The target was a thioredoxin-like fold domain-containing protein from the Bacteroidota/Chlorobiota group, possibly a single domain of it.

Target sequence: MNVIKVYGSGCANCLKLTALSTETVNEMGVDFLIEKVEDLQAIVGRGIMQTPALEINGKIVSAGKIPTKSTLQHWIKESLEIQNVG

The binder was a nanobody, numbered sequentially here, as is the target.

Starting sequence: QVQLQESGGGLVQPGGSLRLSCAASGFTFSHYTMSWVRQAPGEGREWVSYITGSGGNTYYADSVKGRFTIARDNVKNTLYLLMDSLKSDDTAVYYCARRSNVRFYDSPDDEYNVWGQGTQVTVSS

The site on the target comprised a helix (T18 to M28), a short loop (G29 to D31) and a strand (F32 to E35). The nanobody's CDR1 met the end of the helix, while CDR3 paired with the strand through backbone hydrogen bonds. All structures and outcomes below were computed, and binding was never measured. Each variant was made from the current lead, initially the starting design.

## Variant 1: H31Y and V102Q

In CDR1, H31 hydrogen-bonded to the backbone of target E27 and rested against target M28 and G29. In CDR3, V102 touched target T22, V25 and I34. The variant underperformed in silico and had no reliable pose. Polar glutamine may have suited that largely nonpolar patch poorly, though neither substitution was isolated.

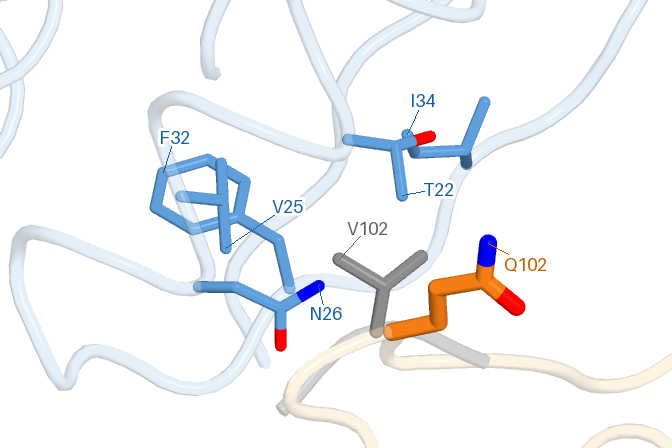
V102Q overlaid on the lead's pose, with the old side chain gray, the new one orange and target T22, V25 and I34 blue. Throughout, dashed lines are the polar contacts of just the one model drawn; the text goes by what most predictions agree on, which may be fewer bonds.

## Variant 2: H31L and N101H

Alongside H31 at the helix end, this variant changed N101, which hydrogen-bonded with target N26 and F32 and touched target G29. The pair was predicted to impair binding. The complex was uncertain, perhaps because leucine lacked a side-chain hydrogen bond donor or histidine crowded the target loop.

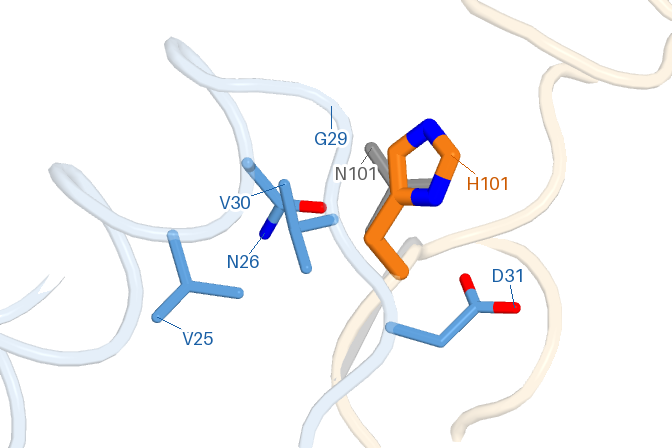
N101H near target N26, G29 and D31.

## Variant 3: V102I and R103H

V102 lay between the target's helix and strand, and R103 paired its backbone with target F32 and I34. These substitutions were computed to be unfavorable. No dependable pose emerged. Since histidine retains the same backbone groups, isoleucine's extra bulk was a plausible but unproven cause.

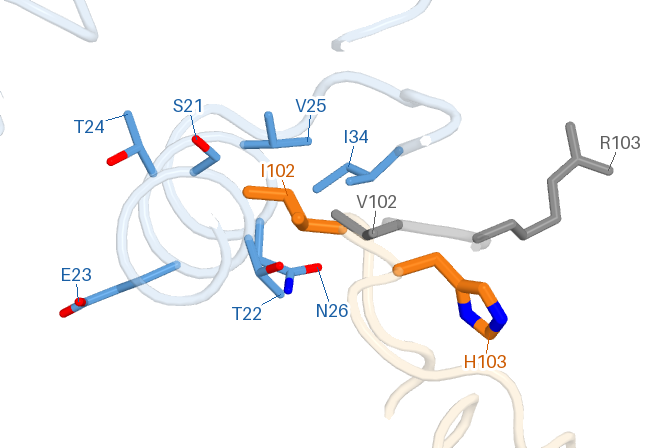
V102I and R103H overlaid on the lead's pose, near target T22, V25 and I34.

## Variant 4: Y32H and F104E

Y32 leaned on target N26 and hydrogen-bonded to its backbone, while F104 covered target T18 and I34. The variant was expected to be a weaker binder and could not be placed with confidence. Histidine may have fallen short of the backbone, and glutamate would be costly to bury against isoleucine.

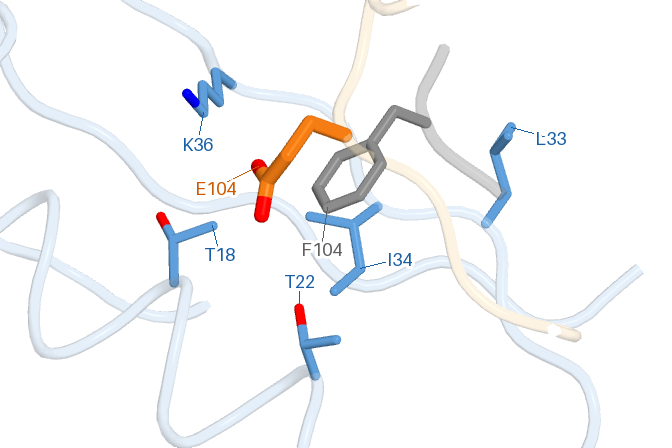
F104E overlaid on the lead's pose, near target T18 and I34.

## Variant 5: R99S and S100P

In CDR3, R99 only grazed target D31, and S100 hydrogen-bonded to target N26. Replacing both was predicted to impair binding. The new contacts were unresolved, but proline lacks a hydroxyl and might also have distorted CDR3.

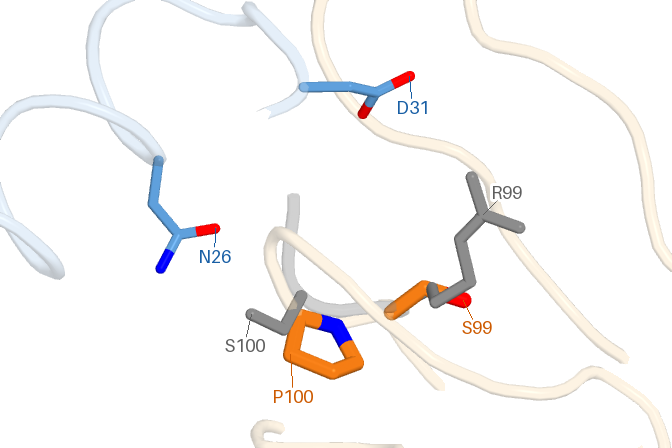
R99S and S100P overlaid on the lead's pose, near target N26 and D31.

## Variant 6: S100I and V102L

Larger aliphatic residues replaced S100, a partner of target N26, and V102, next to target V25 and I34. The variant underperformed in silico, with no trustworthy pose. Crowding or the loss of serine's hydrogen bond could have accounted for this.

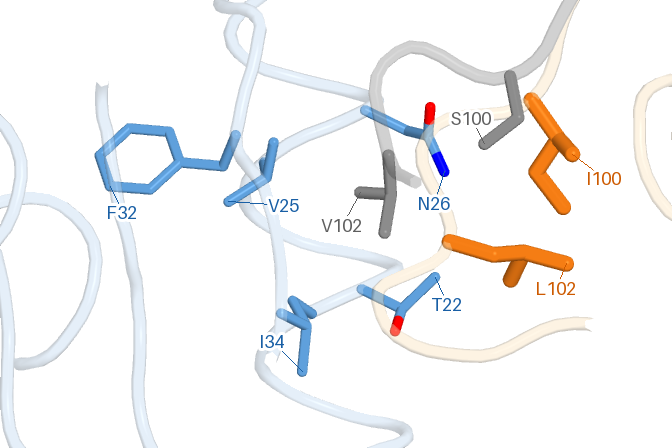
S100I and V102L overlaid on the lead's pose, near target V25, N26 and I34.

## Variant 7: Y32H and S100T

Both original residues hydrogen-bonded to target N26. The combination was computed to be unfavorable, and its placement was uncertain. Both replacements can form hydrogen bonds, which suggested that reach and shape mattered as well as polarity.

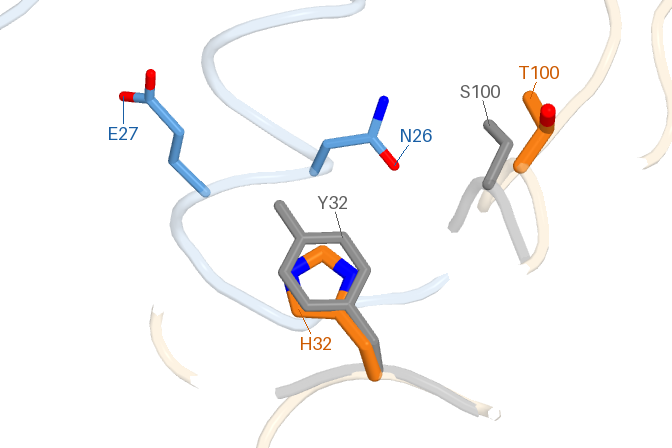
Y32H and S100T overlaid on the lead's pose, near target N26 and E27.

## Variant 8: D110Y

D110, in CDR3, had no persistent contact with the target. Tyrosine was predicted to improve binding greatly, and this variant replaced the starting design as the current lead. Y110 only brushed target D31, while binder R103 gained contact with target L33. These modest contacts hardly explained so large a gain, and relief of charge repulsion with target D31 may have contributed.

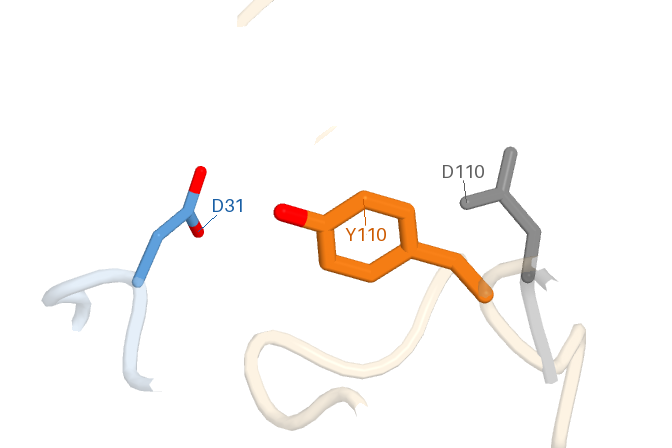
D110Y beside target D31.

## Variant 9: N101Y and Y105Q

N101 hydrogen-bonded with target N26 and F32. Y105 lay across target L33 and E35, its backbone paired with target I34. The variant underperformed the current lead by a wide margin in silico. No reliable pose remained, possibly because tyrosine was too large for the space at 101.

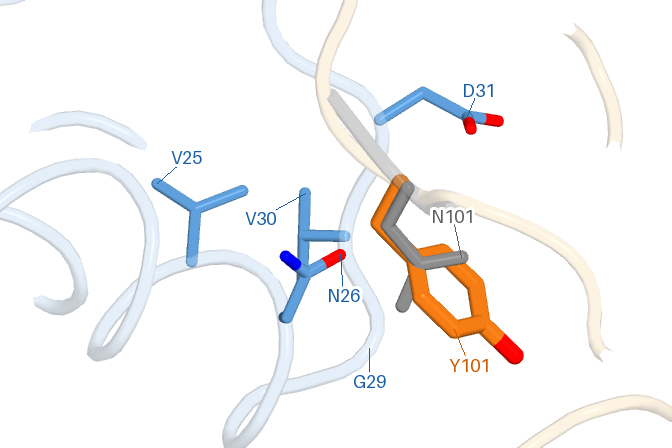
N101Y near target N26, G29 and D31.

## Variant 10: H31K and Y110F

H31 engaged target E27, M28 and G29, whereas Y110 skimmed target D31. The variant outperformed in silico and became the current lead. K31 kept only the contact with target G29, but F110 settled more fully against target D31. Closer packing at 110 may have outweighed the losses at 31.

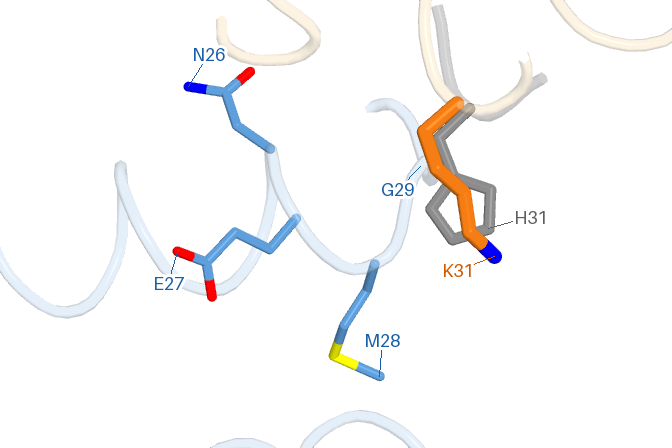
H31K near target E27, M28 and G29.

## Variant 11: F110R

F110 rested against target D31. With arginine there, the nanobody was expected to be a much weaker binder, and its pose was uncertain. A charge complementary to the aspartate was apparently no substitute for an aromatic ring.

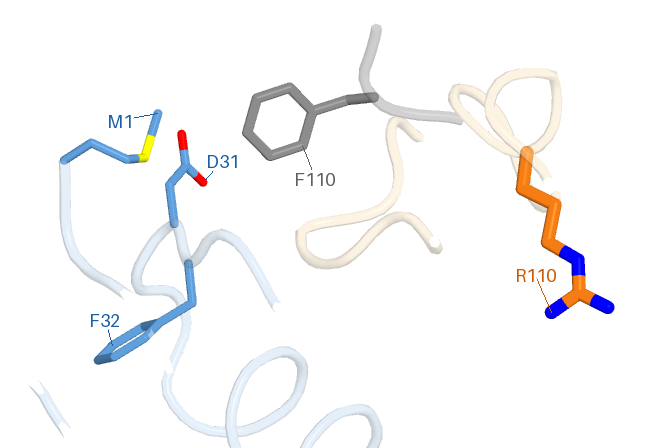
F110R overlaid on the lead's pose, near target M1, D31 and F32.

## Variant 12: K31H and A at 105

This variant combined K31H with Y105A. K31 touched only target G29, and Y105 spanned target L33 to E35. The pair was computed to be favorable and was carried forward. H31 recovered its hydrogen bond to target E27 and its contact with target M28. A105 kept tyrosine's partners and backbone pairing, suggesting that the ring was dispensable, although the gain could not be assigned to either change.

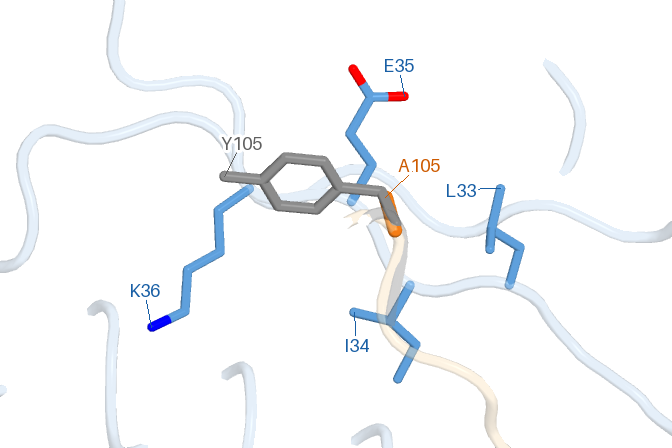
Y105A near target L33, I34 and E35.

## Variant 13: R99L and F110N

In the current lead, R99 now formed a salt bridge with target D31, and F110 touched target M1 and D31. The substitutions were predicted to impair binding severely. No dependable complex emerged, plausibly because both the charge pair and the aromatic packing had been removed.

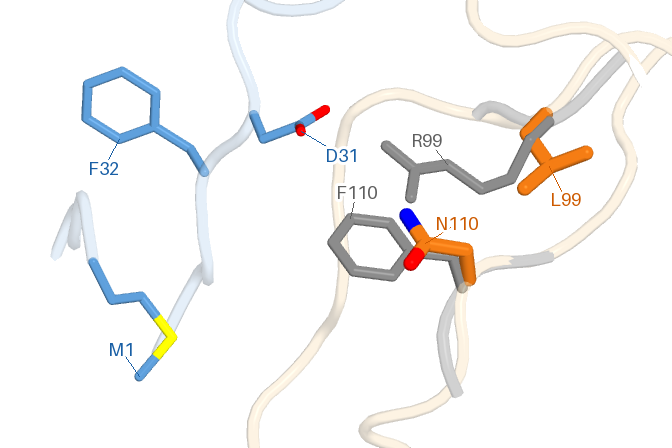
R99L and F110N near target M1, D31 and F32.

## Variant 14: R103Y and A105N

R103 and A105 both paired with the target strand and touched target L33. The variant underperformed in silico. Backbone pairing survived, and Y103 additionally reached target M1. N105 lost target L33 but hydrogen-bonded to the backbone of target K36, which also gained a salt bridge with binder D106. The added contacts did not explain the decline.

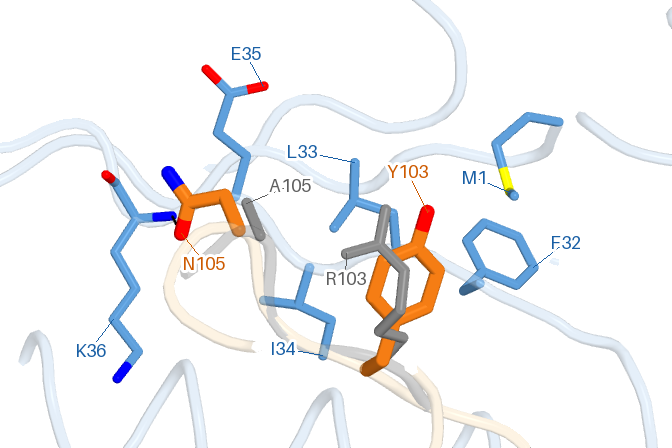
R103Y and A105N near target M1, L33, E35 and K36.

## Variant 15: N101R and F104Q

N101 sat against target N26 and G29, and F104 against target T18 and I34. This pair was computed to be strongly unfavorable, leaving the pose in doubt. Arginine may have overfilled its site, while glutamine probably offered too little nonpolar surface.

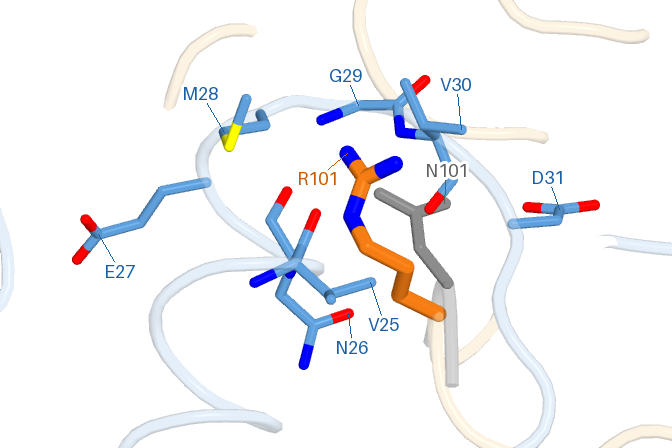
N101R overlaid on the lead's pose, near target N26, G29 and D31.

## Variant 16: H31K and S54G

H31 hydrogen-bonded to target E27, while S54 in CDR2 made no lasting target contact. The result was expected to be a weaker binder. G54 likewise stayed clear, and K31 again touched only target G29. This supported the inference that lysine had been a passenger in variant 10.

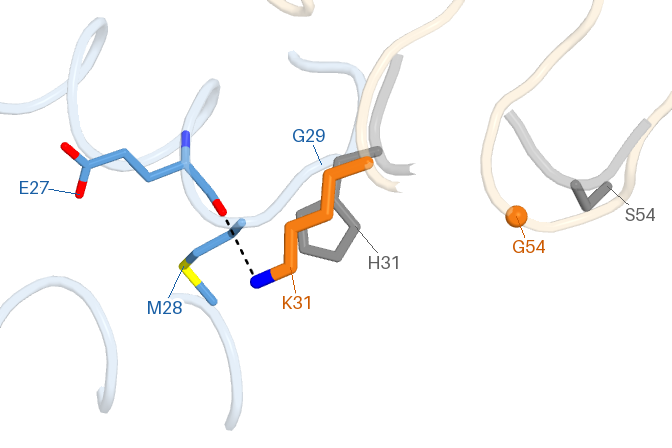
H31K and S54G, with target E27, M28 and G29.

## Variant 17: H31I

Here H31, in contact with target E27, M28 and G29, was changed alone. Isoleucine was predicted to impair binding greatly. Only the contact with target G29 remained, suggesting that histidine's flat, polar ring suited the exposed backbone at the helix end far better than a branched hydrocarbon.

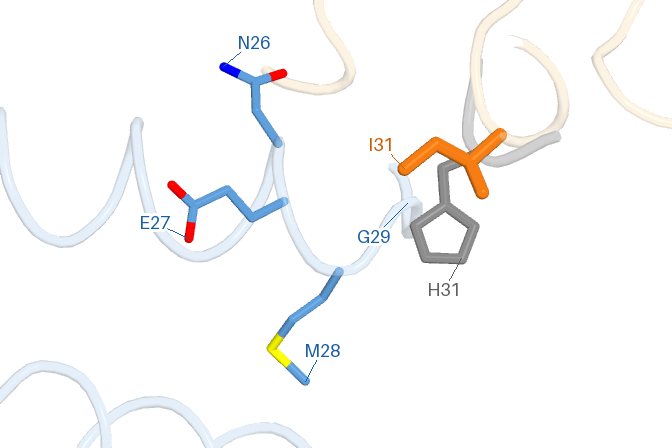
H31I near target E27, M28 and G29.

## Variant 18: R99D and F104Y

R99 formed the salt bridge with target D31, and F104 covered target T18 and I34. The variant underperformed heavily in silico and had no reliable placement. Aspartate probably repelled target D31, and tyrosine's hydroxyl may have added a burial cost.

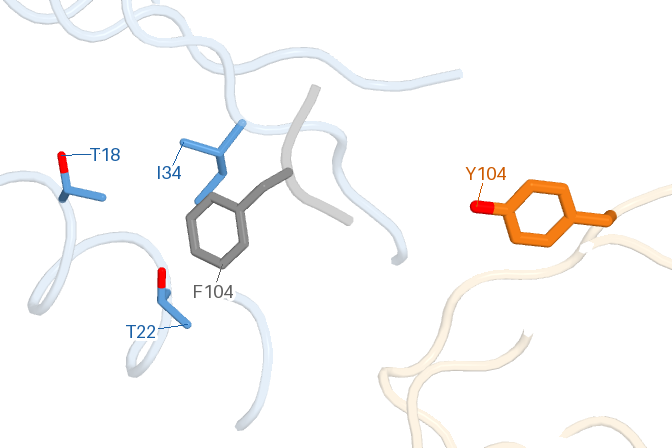
F104Y overlaid on the lead's pose, near target T18, T22 and I34.

## What the predictions favored

The best design was variant 12, which differed from the start by Y105A and D110F and was expected to be a much stronger binder, with a confidently modelled interface.

Final sequence: QVQLQESGGGLVQPGGSLRLSCAASGFTFSHYTMSWVRQAPGEGREWVSYITGSGGNTYYADSVKGRFTIARDNVKNTLYLLMDSLKSDDTAVYYCARRSNVRFADSPDFEYNVWGQGTQVTVSS

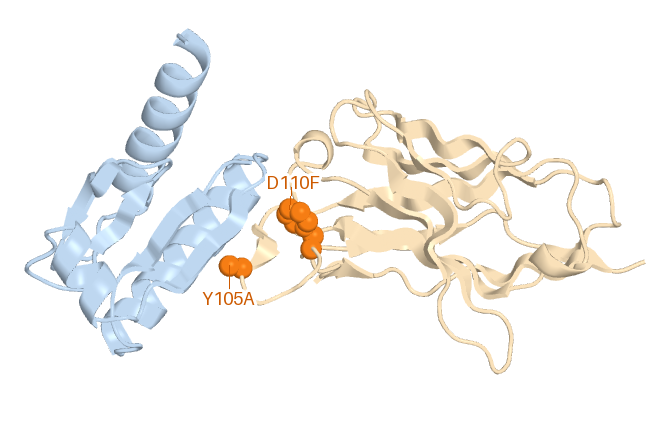
The final complex, with the target pale blue, the binder pale orange and the Y105A and D110F side chains as orange spheres.

The predictions favored a CDR3 whose backbone at 101, 103 and 105 paired with target F32 and I34, with alanine sufficient at 105. Single substitutions gave the clearest side-chain evidence: an aromatic residue at 110 beside target D31, rather than aspartate or arginine, and histidine rather than isoleucine at 31.

The remaining preferences came from paired substitutions and were less certain. The favored binder kept R99 opposite target D31, hydrogen-bonding Y32, S100 and N101 around target N26, and nonpolar V102 and F104 between helix and strand. It avoided extra bulk at 100 to 102, polar groups at 102 and 104, and loss of the positive charge at 99.